Design review of a minibinder against methylated-DNA--protein-cysteine methyltransferase

The target was methylated-DNA--protein-cysteine methyltransferase from Ostreibacterium oceani.

Target sequence: MQQSQQQSQANNAIVLKYINTPLGKMIAGATDDGLACLLFTDVAKLNAVLKRIGQHTGTTPLSQPLSQSTSTHHPIIERTEQQLDEYFAGKRTAFDIPLAALGTDFQQASWQYLQSIPYGHTSTYQAQANALNRCKAVRAVANANAKNPIGIIVPCHRVIGSNGKLTGYAGGLDRKAALLELESANQ

Starting binder sequence: SVQEELEKALKDFREEYEEVKAEGSVKKMIDALERFERWLDDNIEYIDDSDEVSRKLLDLSMKVFYSI

Modelled complex:
Amino acid sequence: MQQSQQQSQANNAIVLKYINTPLGKMIAGATDDGLACLLFTDVAKLNAVLKRIGQHTGTTPLSQPLSQSTSTHHPIIERTEQQLDEYFAGKRTAFDIPLAALGTDFQQASWQYLQSIPYGHTSTYQAQANALNRCKAVRAVANANAKNPIGIIVPCHRVIGSNGKLTGYAGGLDRKAALLELESANQ
Amino acid sequence: SVQEELEKALKDFREEYEEVKAEGSVKKMIDALERFERWLDDNIEYIDDSDEVSRKLLDLSMKVFYSI
Repeated sequence: MQQSQQQSQANNAIVLKYINTPLGKMIAGATDDGLACLLFTDVAKLNAVLKRIGQHTGTTPLSQPLSQSTSTHHPIIERTEQQLDEYFAGKRTAFDIPLAALGTDFQQASWQYLQSIPYGHTSTYQAQANALNRCKAVRAVANANAKNPIGIIVPCHRVIGSNGKLTGYAGGLDRKAALLELESANQ
Repeated sequence: SVQEELEKALKDFREEYEEVKAEGSVKKMIDALERFERWLDDNIEYIDDSDEVSRKLLDLSMKVFYSI
């Protein structure tokens, strides 16, 4: 009987909230385990990410927090909103937020590498593939980066092509360039 | 073989996507995309840049994924 109470708390803990940023509106989603998503609301992958979280937690995506009230609070979302405000103001270079992104082992490894790239610096898809012992898998790494559910905080914008081209970003190349410029200017 | 499975996956996704696109059903397009991307996530360990079919699969995934 005691195990069902712990699982029940995790299952009903997903909270979704819109967050306004200088680069557009985002949606943040958190469970008791951590921040599970942070995405611009106009990205193609949004519904798929929310559906996966809902299936994992046993909740219907967009069923409660967005349709009823913005007064529903979650401490992780409130921390995320505060730290994002500081980041866009140029006052924060690292995030202190527990993360609970869903993904395969390969995706998790790819995203863990991203978190090692310092603020104001870039890496390449090739360097990332090399670090994963998958030196011939640049496209697979790029695919994992594109499926990153926690934008900005897991900094896939910091990975660029070996020729210096931005190449891709789920939120659009203008946003990728703006994030890199913000970080370079405040480094 | 792994190569034959990759070629079949590419063919099946292309055919399904074009049929669903022609029907104009957004739900069916989303469902097809989700099946393809989930298959790809599960099979990524067999995919690298040295194989032409693998490159085409990933290029197509990224084209569809970023076209919106």

All structures and binding outcomes here were predicted by computer, and none was measured.

Against the target, L40I made for a better predicted binder. In the binder's second helix, Leu40 had grazed the target's Asn143 and Lys147, while Ile40 grazed only Asn143. The binder's Asp41 gained packing on target Thr104, and its Ser61 lost a hydrogen bond to Asn143. The β-branched side chain may have helped indirectly by adjusting how the helix sat. This mutant became the current lead.

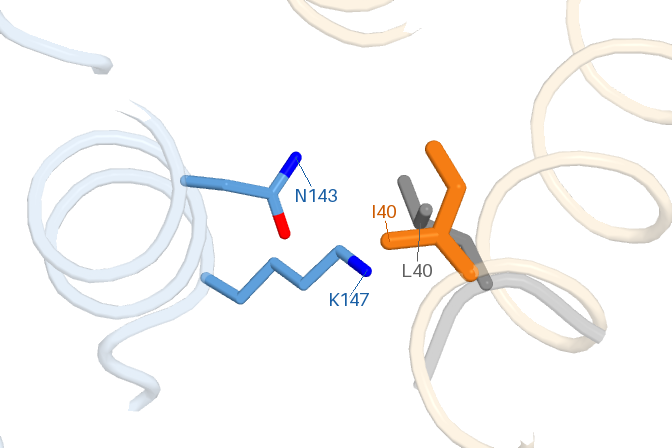
L40I beside target Asn143 and Lys147, with the old side chain in gray, the new one in orange and target residues in blue. These views use one predicted model apiece and draw its polar contacts as dashes; the description keeps to bonds found in a majority of the models.

Once K56R/I68V was in the sequence, predicted affinity was higher. Binder position 56, in the third helix, had no steady target contact as lysine or arginine, and the terminal Val68 packed on target Ala44 as Ile68 had. The binder's Glu34 regained a salt bridge with target Lys51. Neither mutation could be credited alone, and both were carried forward.

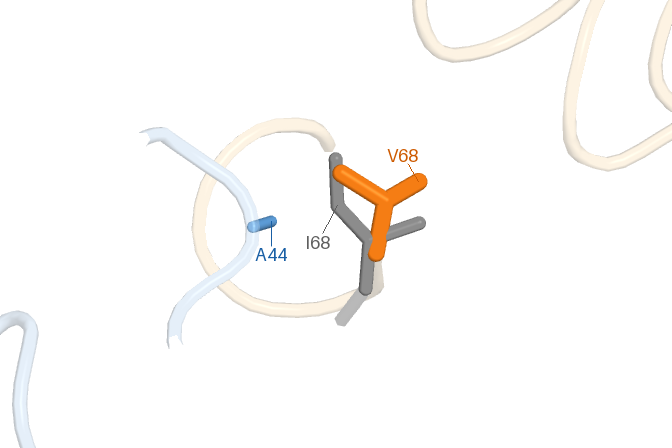
I68V beside target Ala44.

The outcome of L58D for predicted engagement was a large loss. Leu58, in the binder's third helix, had packed on the target's Arg139 and Asn143. Asp58 held no steady contact, and the binder took a different pose. A short, charged side chain probably could not replace leucine's nonpolar packing, even near an arginine.

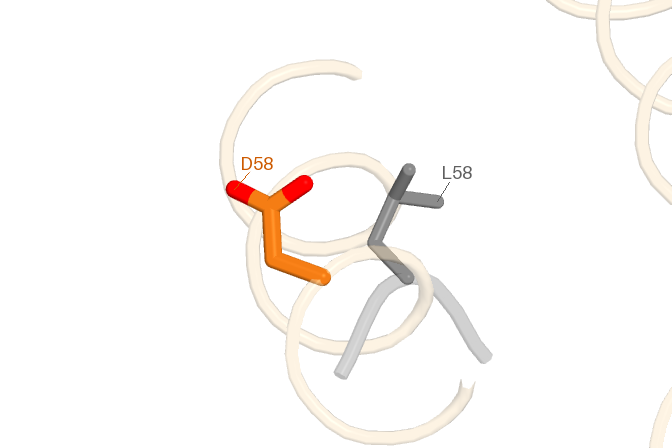
L58D, with the old binder laid onto the new pose and no target residue close enough to draw.

Introducing D41L/D49M brought a steep decline in predicted binding. Asp41, in the binder's second helix, had hydrogen-bonded to target Gln107 and formed a salt bridge with Lys147. Asp49, in the following loop, had hydrogen-bonded to the target backbone from Lys136 to Arg139 and paired with Arg139's charge. The mutant could not be placed reliably. Losing both carboxylates was a plausible cause, though their shares were unknown.

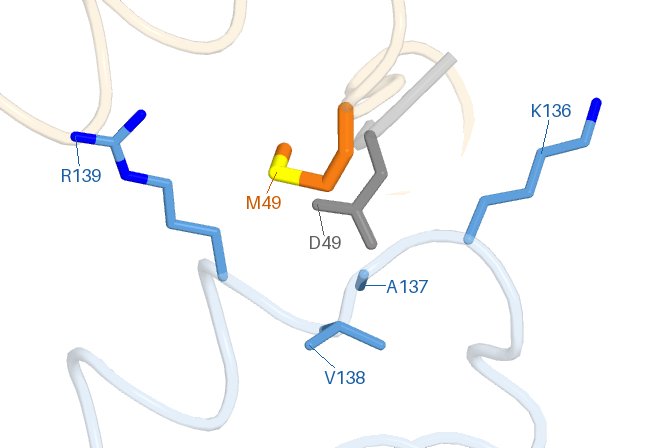
D49M with target Lys136, Ala137, Val138 and Arg139.

I40L/V68I made for a much worse binder in the model. Leu40 brushed the target's Asn143 and Lys147 as Ile40 had, while Ile68 only skimmed target Ala44, where valine had packed. The binder's Glu37 and Phe65 lost packing on target Lys147 and Ala170, respectively. This mutant did not separate the two reversions.

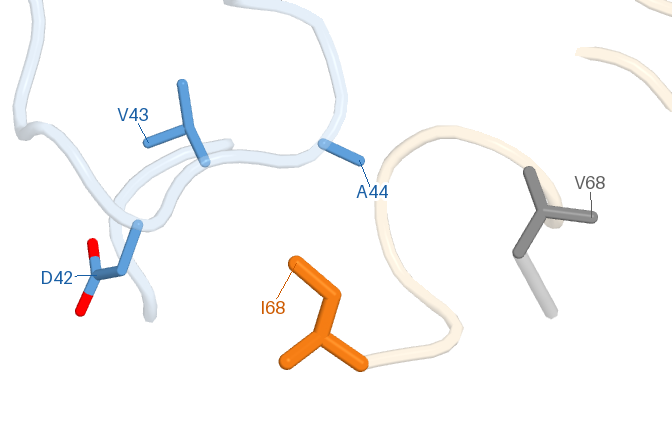
V68I near target Asp42, Val43 and Ala44, with the old binder laid onto the new pose.

With L58W/D59Q in the binder's third helix, expected affinity was far lower. Trp58 still packed on the target's Arg139 and Asn143, but neutral Gln59 lost the packing and salt bridge that Asp59 had made with Arg139. The binder's Ile44 also left target Phe106. The missing charge, the bulky indole or both could have been responsible.

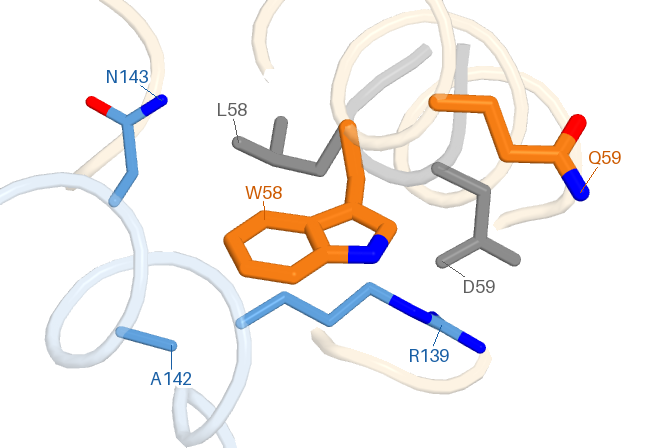
L58W/D59Q with target Arg139, Ala142 and Asn143.

For modelled engagement, the outcome of I40L/D59N was a large loss. The binder's Leu40 grazed only target Asn143, and Asn59 kept just a glancing contact with target Arg139. Asparagine matches aspartate in size but lacks the charge for a salt bridge. That may have mattered, although the accompanying leucine prevented a clean reading.

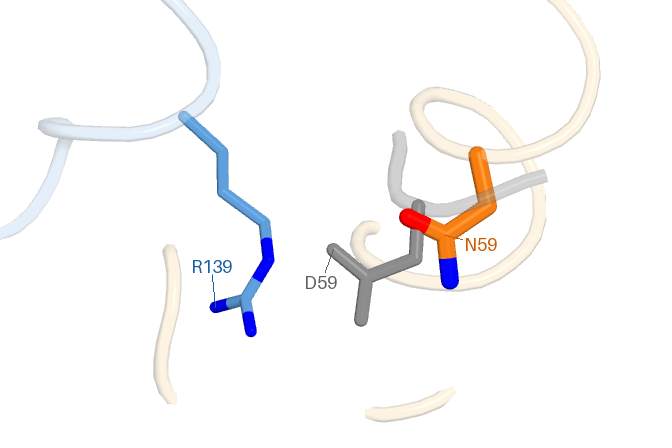
D59N beside target Arg139.

Introducing D59E alone gave a sharp decline in predicted binding. The binder's Glu59 kept the negative charge, yet it hardly reached target Arg139 and formed no salt bridge. One extra methylene apparently misplaced the carboxylate. Together with the glutamine and asparagine mutants, this suggested that the site needed both aspartate's charge and its length.

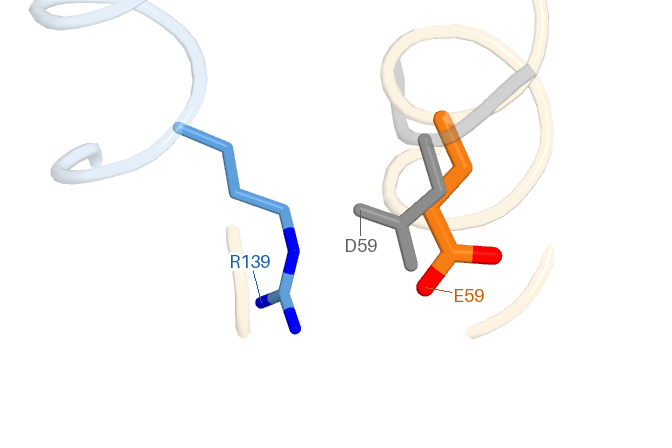
D59E beside target Arg139.

Against the target, S50K made for a far worse predicted binder. Ser50, in the binder loop before the third helix, had lightly touched target Lys136, and the mutant had no reliable pose. Repulsion between the lysines was conceivable, as was disruption of the loop by a longer side chain.

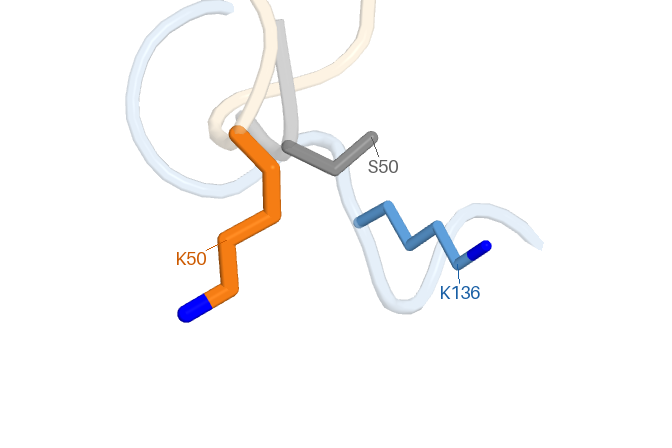
S50K beside target Lys136.

Once D49W was in the sequence, predicted affinity was about the same. The binder's Trp49 gave up aspartate's backbone hydrogen bonds and salt bridge, packing instead on the target's Ala137 and Ala140. The pose shifted, bringing binder Val26 onto target Lys51 and binder Ile30 onto Lys51 and Arg52. New packing seemed to offset the lost polar contacts, but the mutation was not kept.

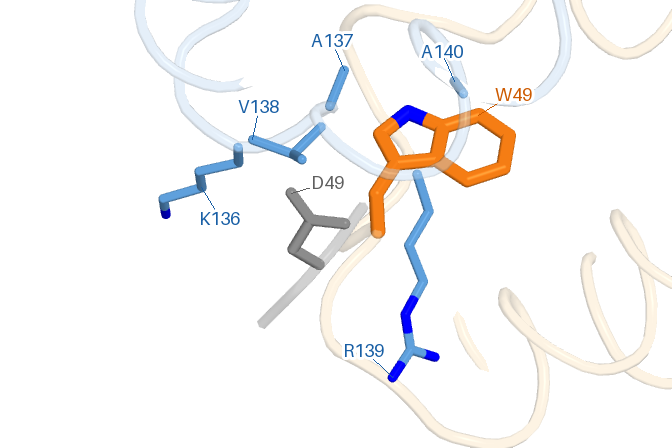
D49W with the target stretch from Lys136 to Ala140.

The outcome of I40L on its own was a large loss in predicted engagement. Both side chains only brushed the target's Asn143 and Lys147, so direct contacts explained little. Elsewhere, binder Glu37 lost packing on Lys147, and binder Phe65 moved from the target's Ala146 and Ala170 to Lys147. This reversion could have accounted for much of the loss in both earlier double mutants that contained it.

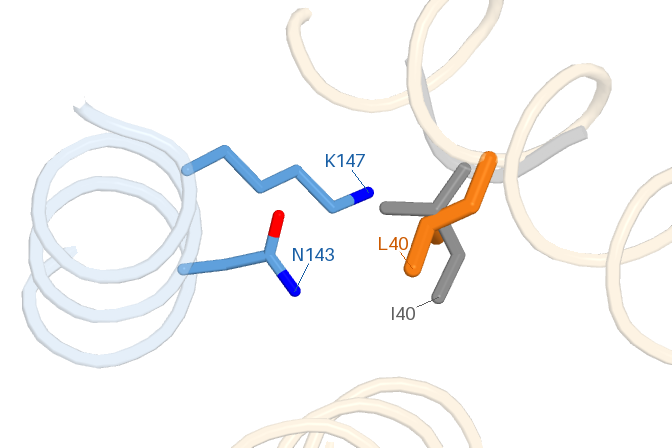
I40L beside target Asn143 and Lys147.

Introducing D49W/Y66I produced a steep decline in computed binding. The mutant had no dependable pose. In the current lead, Asp49 gripped the target's Lys136 to Arg139 stretch, and Tyr66, late in the third helix, packed on target Gly168 and Tyr169. Since D49W alone had been tolerated, the likely cause was removing the aromatic ring, by itself or together with the loop change.

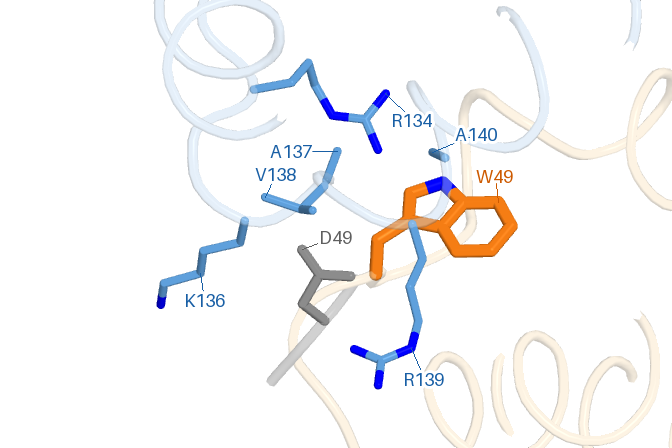
D49W near target Arg134 and Lys136 to Ala140, with the mutant laid onto the earlier design's pose.

V68T made for a worse predicted binder. The binder's terminal Val68 had packed on target Ala44, whereas Thr68 scarcely touched it. Threonine has nearly valine's shape but trades a methyl for a hydroxyl, which probably suited this small nonpolar contact less well.

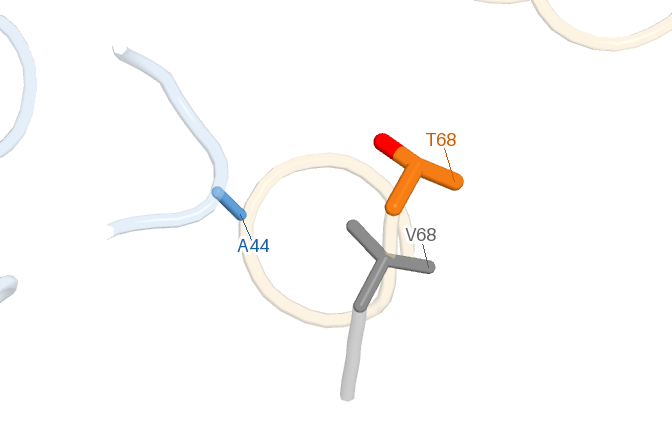
V68T beside target Ala44.

With S50E in the binder's loop, expected affinity was far lower. Glu50 packed on target Lys136 and formed a salt bridge with it, where serine had made only slight contact. Binder Phe65 lost target Ala170, but the contacts did not explain so large a drop. Since long side chains of both charges had fared poorly, the loop may have depended on serine's small size or hydroxyl.

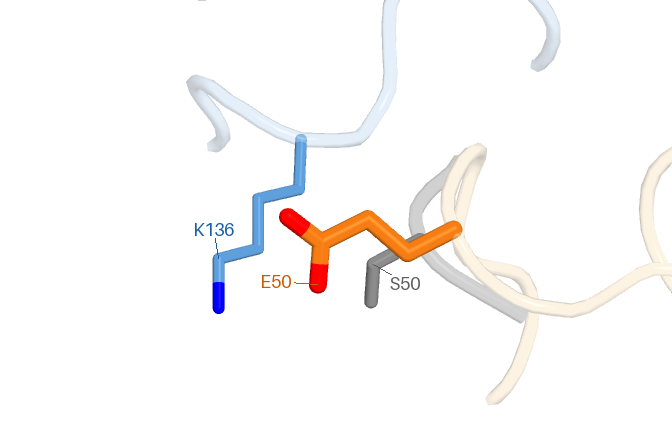
S50E beside target Lys136.

The outcome of A32V for predicted engagement was a large improvement. Neither alanine nor valine at this second-helix position steadily touched the target, but the pose shifted. Binder Val26 and Ile30 gained packing on target Lys51, and binder Lys27 on target Gln55, while the binder's Glu34 lost its salt bridge to Lys51 and Asp41 its hydrogen bond to Gln107. Valine may have altered packing within the binder. D49W had brought some of the same contacts without a gain, so these were probably not the whole explanation. This mutant became the current lead.

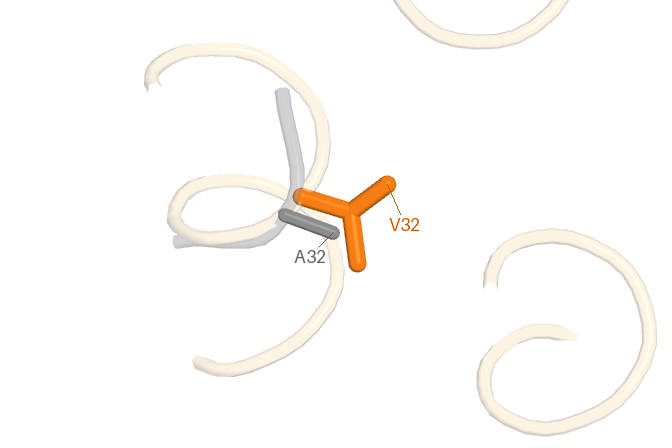
A32V, with the old binder laid onto the new pose and no target residue close enough to draw.

Introducing D49N/M62R led to a decline in predicted binding. The binder's Asn49 kept its backbone-to-backbone hydrogen bond with target Lys136 but lost its packing and the bonds to the Val138 and Arg139 backbone. In the third helix, Arg62 gained a hydrogen bond to target Asn143 but lost methionine's packing on Lys147, perhaps through charge repulsion. Either mutation could have contributed, and neither was kept.

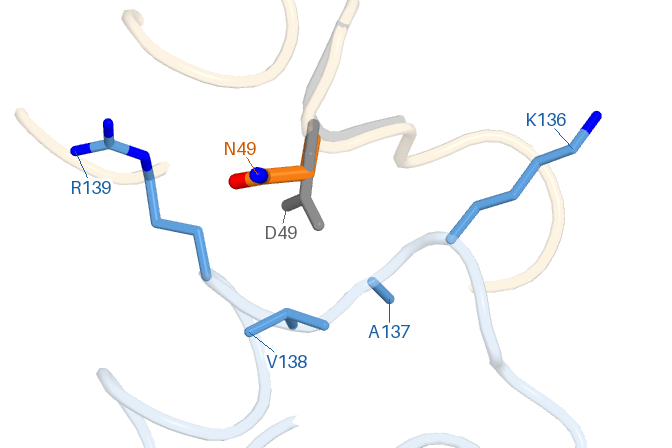
D49N with target Lys136, Ala137, Val138 and Arg139.

The best design overall carried A32V/L40I/K56R/I68V. It was predicted to bind far better than the start, with a confidently modelled interface.

Final binder sequence: SVQEELEKALKDFREEYEEVKAEGSVKKMIDVLERFERWIDDNIEYIDDSDEVSRRLLDLSMKVFYSV

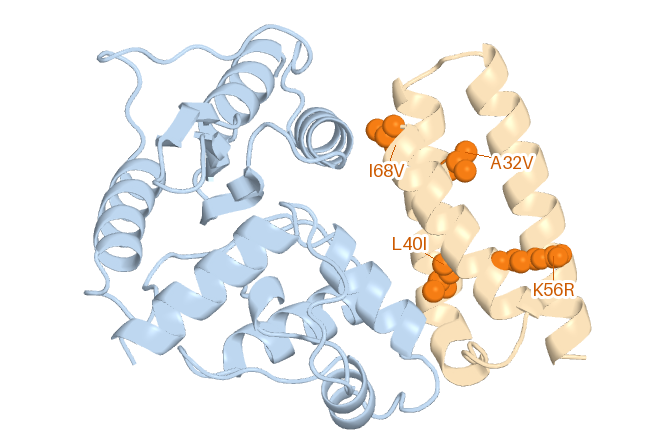
The final complex, with the target in pale blue, the binder in pale orange and side chains that differ from the start as orange spheres.

Around the target's Arg139, the predictions favored Asp59 for a short salt bridge and Leu58 for nonpolar packing on Arg139 and Ala140. In the binder's loop they favored Ser50, with Asp49 bonding to the target backbone, although tryptophan at 49 was tolerated in a shifted pose. At the binder's end they favored Val68 and probably an aromatic residue at 66, which in the final pose packed on the target's Ala48 and Lys51, and Ala44 and Lys45, respectively. They also favored β-branched Val32 and Ile40, despite little or no direct contact.

The rest of the final interface was not tested one position at a time. Binder Val26, Lys27 and Ile30 packed along the target's Lys51, Arg52 and Gln55, and the acidic Glu34 and Glu37 paired with target Arg52, Glu37 also reaching Lys147. Binder Asp41 hydrogen-bonded around target Thr104, while the nonpolar Ile44 covered Phe106, and Met62 and Phe65 lay against Lys147.

The predictions argued against aspartate at binder position 58, lengthening or probably neutralizing Asp59, long charged residues at 50, leucine at 40 and threonine at 68. They also disfavored the pairs D41L/D49M and D49N/M62R, and an added salt bridge was no guarantee of better predicted binding.